# An antibody at the surface of a HicB-like antitoxin

A phenylalanine on one strand of this bacterial HicB-like antitoxin offers a binder both an aromatic ring to lean against and a backbone to pair with. Here that binder is an antibody Fv. All structures and binding changes are computational predictions, not observations.

Target: MTRYLILLEQTEAGFAVQVPDLAISAHGENIEAAKQAATDAIRINLEAYQEAGQQVPAEQAISTHLENPDFKDLLFAFIAA

Starting antibody: VH: QVQLVQSGAEVKKPGSSVKVSCKASGGTSSFIATSWVRQAPGQGLEWMGWIFPEDGVTNYAQKFQGRVIITADESSNTAYMELNSLKSEDTAVYYCAKGYLRRFSGDTYLHTGAMGIWGQGTMVTVSS VL: DIVLTQTPLSLPVSLGDQASISCRSSQSLVSSRGNNYLHWYLQKPGQSPKLLIYKASNRFSGVPDRFSGSGSGTDFTLKISRVEAEDLGVYFCSQSFQTSPATFGAGTKLELK

Numbering runs sequentially along each chain. Antibody residues are marked heavy-chain or light-chain, and unmarked residues are the target's. That phenylalanine, F76, pairs with heavy-chain Y109 in CDR-H3. CDR-H2 meets the helix around S63, and the light chain surrounds K72 and D73. Each mutant is made from the template, the best design so far.

## The loops around the site

The first mutant combines heavy-chain V to T at position 57 with light-chain F to L at position 97. Its predicted target engagement is comparable to the template's. Threonine sits closer to A61 and S63 than valine does, while leucine gives up phenylalanine's packing and backbone hydrogen bond with K72. Gains and losses may cancel.

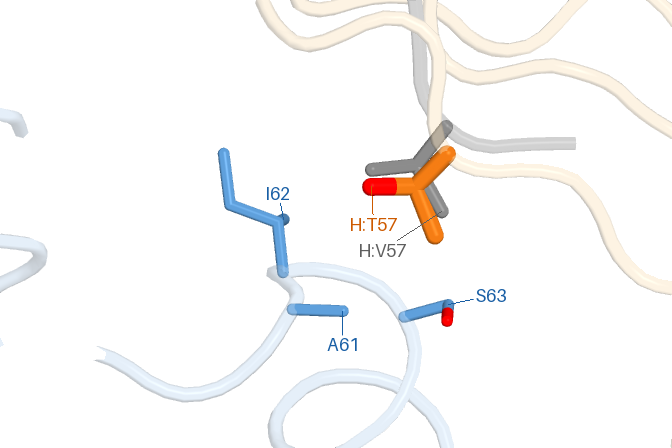
Heavy-chain V to T at position 57 beside A61, I62 and S63, with the old side chain gray, the new one orange and target residues blue. The close-ups each come from a single predicted structure, whose polar contacts are dashed; the text counts only contacts that most of the models share.

What heavy-chain L to G at position 110 does is sharply reduce predicted binding. The leucine rests against L75, and without it no reliable pose emerges. Glycine removes the side chain and frees the backbone, which may unsettle CDR-H3.

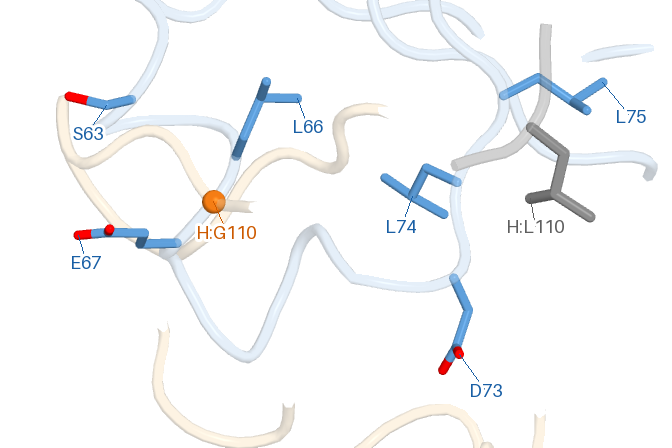
Heavy-chain L to G at position 110, overlaid on the template's pose near D73, L74 and L75.

Next comes heavy-chain F to W at position 31, giving a predicted binder about as tight as the template. Phenylalanine only grazes F78, whereas the larger ring lies against F76 and F78. The added contact brings no evident benefit.

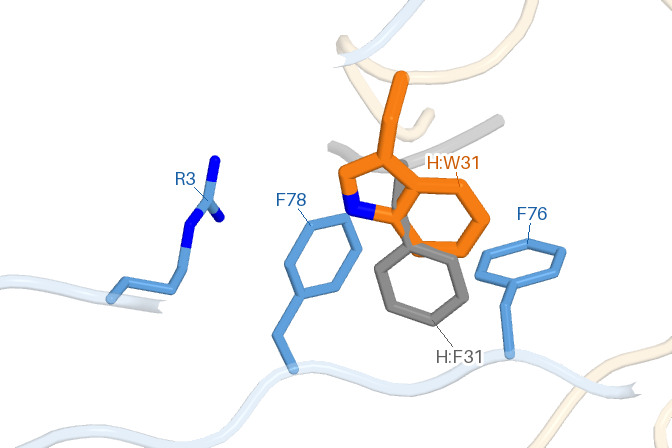
Heavy-chain F to W at position 31, with R3, F76 and F78.

With heavy-chain D to E at position 55, heavy-chain L to E at position 110 and light-chain R to N at position 33, predicted engagement is comparable. The longer heavy-chain E55 hydrogen-bonds to I62 and S63, but light-chain N33 trades the salt bridge with E9 for a hydrogen bond to D73. Heavy-chain E110 scarcely reaches L75, suggesting that leucine's packing there is dispensable.

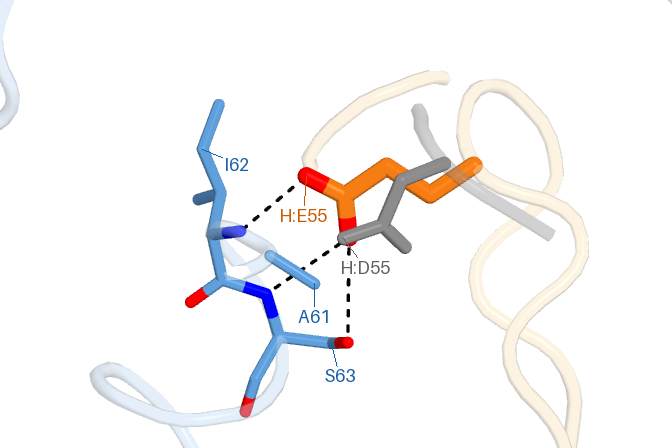
Heavy-chain D to E at position 55 near A61, I62 and S63, with the old binder overlaid on the new pose.

Light-chain F to W at position 97 leaves predicted binding essentially as it was. Like leucine earlier, tryptophan loosens the contact with K72. Meanwhile, heavy-chain H111 settles against L66 and F76, possibly compensating.

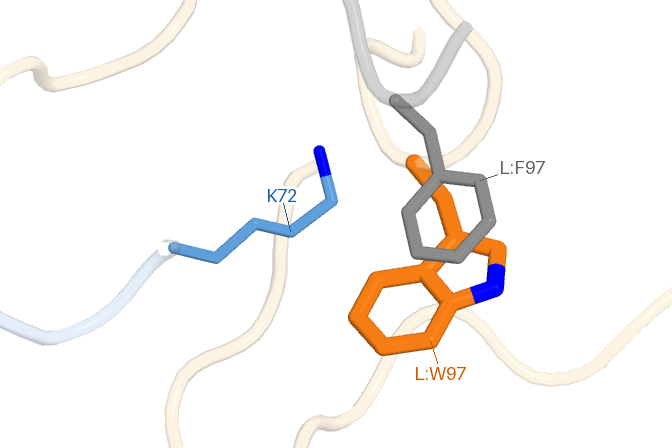
Light-chain F to W at position 97 beside K72.

The pairing of heavy-chain E to N at position 54 with light-chain S to G at position 32 is predicted to bind about as tightly as the template. Neutral asparagine loses the salt bridge with R3, and glycine merely brushes D73. That ion pair apparently contributes little, as is common where water competes.

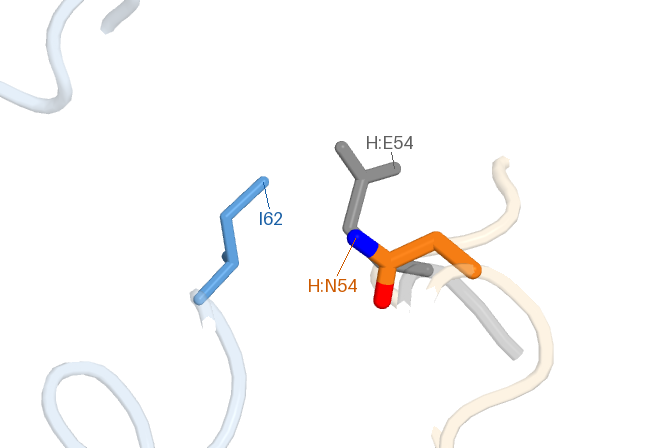
Heavy-chain E to N at position 54 near I62, with the old binder overlaid on the new pose.

## The strand around F76

With heavy-chain Y to I at position 109 and heavy-chain H to V at position 111, predicted engagement falls far below the template's. Isoleucine keeps tyrosine's backbone pairing and contact with F76, and valine, like histidine, touches the target only lightly. However, heavy-chain L101 leaves F76. Two β-branched replacements may reshape the loop, though the contacts do not fully explain so large a drop.

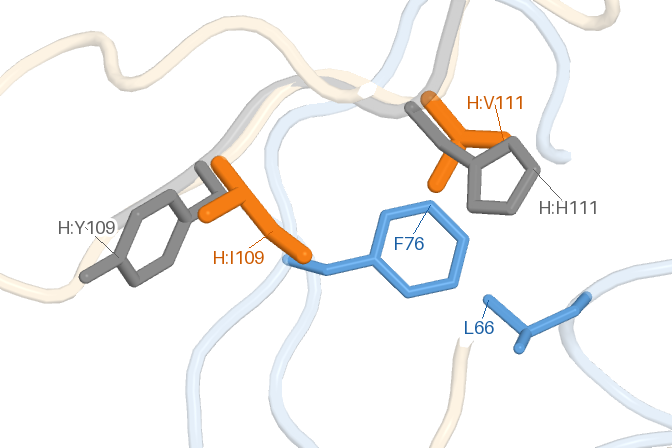
Heavy-chain Y to I at position 109 and H to V at position 111, with L66 and F76.

Together, heavy-chain D to M at position 107, heavy-chain T to R at position 108 and light-chain T to S at position 99 reduce predicted binding. Methionine reaches a hydrophobic patch including L8, I31 and L75, and arginine takes over the F76 pairing from heavy-chain Y109. Serine loses threonine's hydrogen bond to E67. The shifted strand register may cost more than the new packing returns.

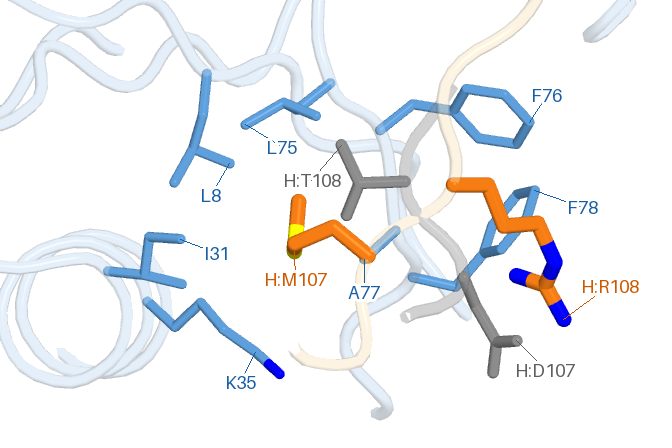
Heavy-chain D to M at position 107 and T to R at position 108 near I31, K35, L75 and F76, with the old binder overlaid on the new pose.

The next mutant carries heavy-chain L to F at position 101 and light-chain F to L at position 97, and its predicted affinity matches the template's. The new ring contacts F76 just as the old leucine does. Light-chain L97 stays against K72 without the backbone hydrogen bond. Neither position appears to need an aromatic residue.

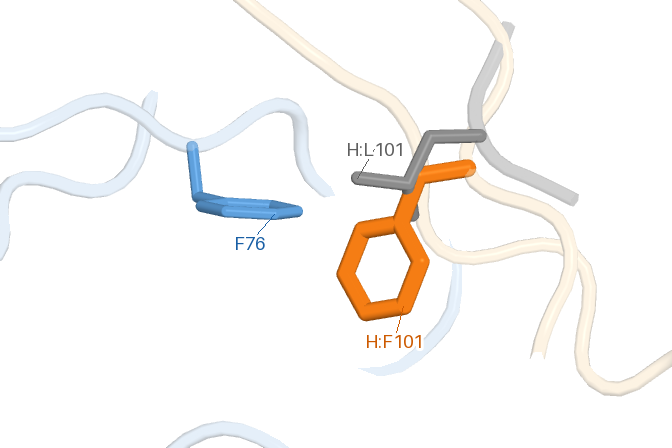
Heavy-chain L to F at position 101 beside F76.

Heavy-chain T to V at position 108, with light-chain T to S at position 99, improves predicted engagement, and this mutant becomes the template. Valine gives up threonine's hydrogen bond to K35 but keeps its shape and its contact with L75. Serine retains the bond to E67, and heavy-chain H111 moves against L66 and F76. A small nonpolar residue plausibly suits L75, although neither mutation is tested alone.

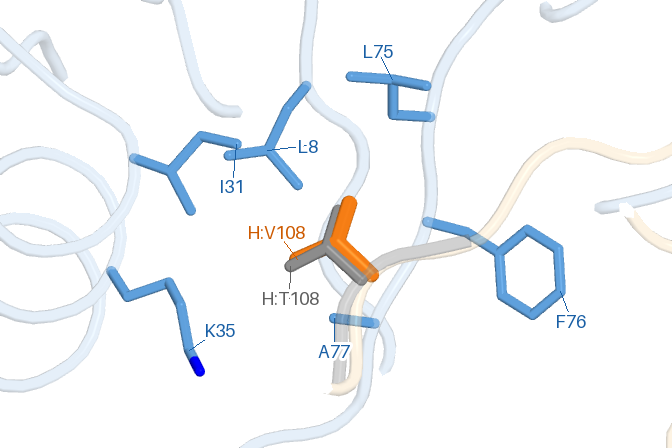
Heavy-chain T to V at position 108, with I31, K35, L75 and F76.

## The polar flanks

What heavy-chain D to E at position 55 and heavy-chain L to E at position 110 do is leave predicted binding about level. In this template, the aspartate already hydrogen-bonds to I62 and S63, so glutamate's reach adds little. Heavy-chain E110 again draws away from L75 without an evident penalty.

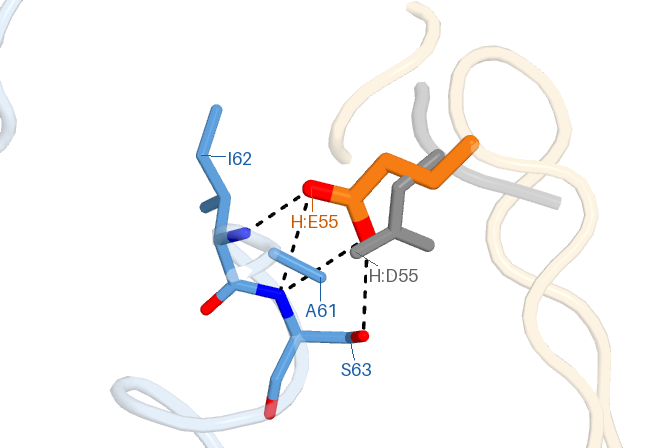
Heavy-chain D to E at position 55 beside A61, I62 and S63.

Combining heavy-chain D to Q at position 107, light-chain S to A at position 31 and light-chain Y to G at position 37 gives a looser predicted binder. Glutamine loses the salt bridge that aspartate makes with K35 in this template. The light-chain mutations remove hydroxyls bonded to D73, along with packing against K72. Any of these losses could be responsible.

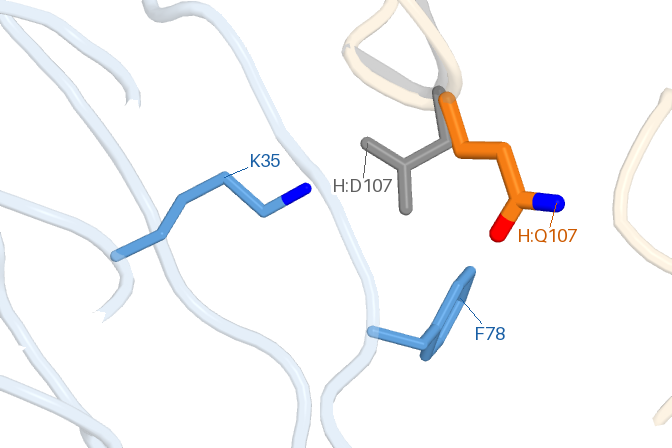
Heavy-chain D to Q at position 107, with K35 and F78.

The effect of heavy-chain F to Y at position 52 is improved predicted engagement, and the mutation joins the template. The ring still lies against S63 and L66, while its new hydroxyl hydrogen-bonds to E67. Light-chain K55 also gains a salt bridge with D73. This lone mutation probably helps by adding a polar partner without sacrificing packing.

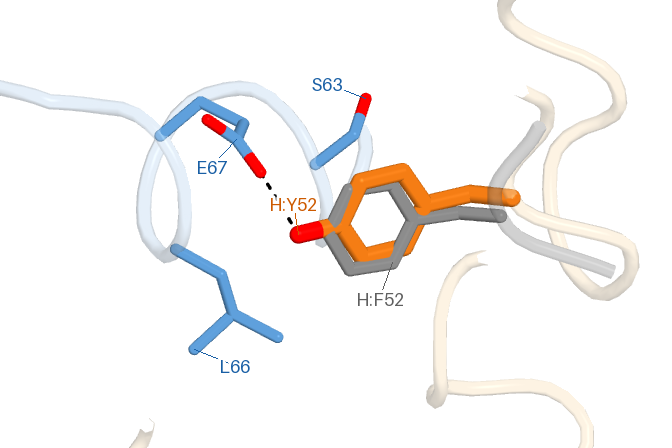
Heavy-chain F to Y at position 52 beside S63, L66 and E67.

Heavy-chain F to Y at position 31, heavy-chain L to E at position 110 and light-chain R to Y at position 33 together leave predicted binding much as it was. Heavy-chain Y31 preserves this template's contacts with F76 and F78, and heavy-chain E110 stays against L75. Light-chain Y33 replaces the salt bridge to E9 with a hydrogen bond, so a positive charge seems optional there.

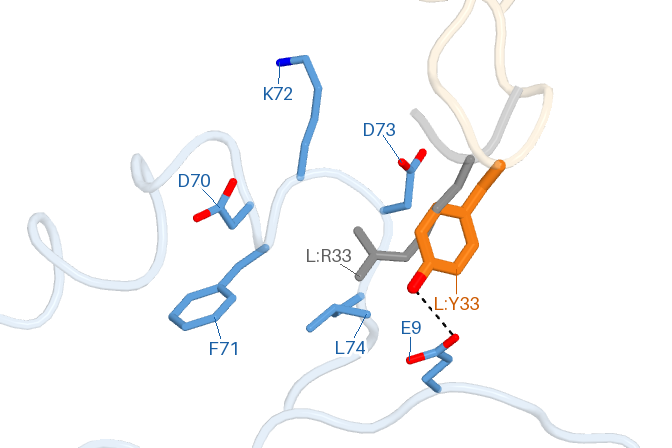
Light-chain R to Y at position 33, with E9, K72 and D73.

## CDR-H3 beside L75 and F76

The heavy chain next takes S to E at position 29, L to E at position 101 and L to E at position 110. The result is a tighter predicted binder and the new template. Heavy-chain E29, like serine, makes no lasting contact. Heavy-chain E101 still lies against F76, while heavy-chain E110 withdraws from D73 and L75. Heavy-chain H111 gains a hydrogen bond to the L66 backbone, but heavy-chain D55 loses its bonds to S63. These contacts do not clearly explain the gain, and no single mutation can be credited.

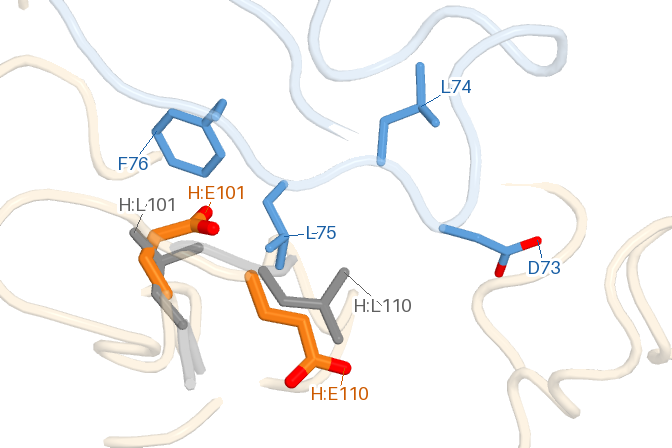
Heavy-chain L to E at positions 101 and 110, with D73, L75 and F76.

Heavy-chain E to P at position 110 reduces predicted engagement. Both residues only skim L75 and F76, but with proline, heavy-chain E101 leaves F76. Since leucine and glutamate are tolerated while glycine and proline are not, this position probably governs loop shape more than direct contact.

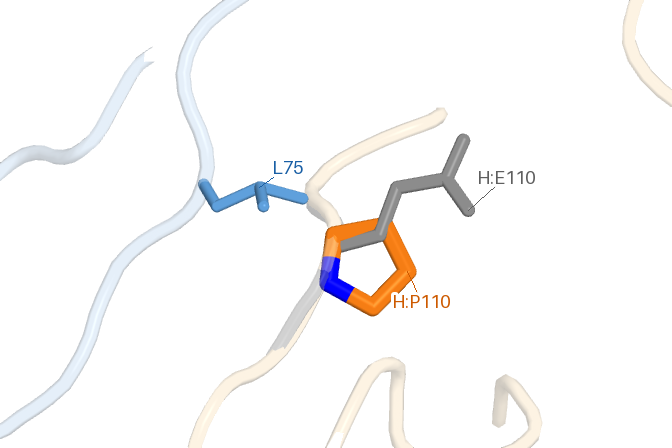
Heavy-chain E to P at position 110 near L75.

## What the target wants

The best design is the template with the three new glutamates. It carries heavy-chain E29, Y52, E101, V108 and E110 with light-chain S99, and is predicted to bind far better than the starting antibody, with a confidently modelled interface.

Final antibody: VH: QVQLVQSGAEVKKPGSSVKVSCKASGGTESFIATSWVRQAPGQGLEWMGWIYPEDGVTNYAQKFQGRVIITADESSNTAYMELNSLKSEDTAVYYCAKGYERRFSGDVYEHTGAMGIWGQGTMVTVSS VL: DIVLTQTPLSLPVSLGDQASISCRSSQSLVSSRGNNYLHWYLQKPGQSPKLLIYKASNRFSGVPDRFSGSGSGTDFTLKISRVEAEDLGVYFCSQSFQSSPATFGAGTKLELK

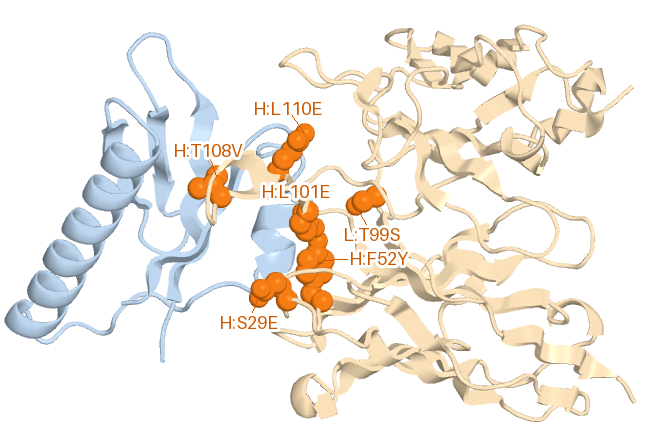
The final complex, with the target pale blue, the binder pale orange and side chains that differ from the start as orange spheres.

The predictions favor a CDR-H3 that pairs with F76 through heavy-chain Y109, keeps heavy-chain H111 against L66, and covers L75 with nonpolar heavy-chain F104 and V108. On the helix, they favor heavy-chain Y52, an aromatic residue with a hydroxyl for E67. Among the polar contacts, they support keeping heavy-chain D107 opposite K35 and the hydroxyls of light-chain S31 and Y37 at D73, though that evidence comes from combined mutations.

Extra aromatic bulk at heavy-chain positions 31 and 101 or light-chain position 97 brings no predicted gain, and the salt bridges to R3 and E9 appear replaceable. The changes to avoid are glycine or proline at heavy-chain position 110, replacing heavy-chain Y109 and H111 together with β-branched residues, and long side chains at heavy-chain positions 107 and 108 that may shift the pairing with F76.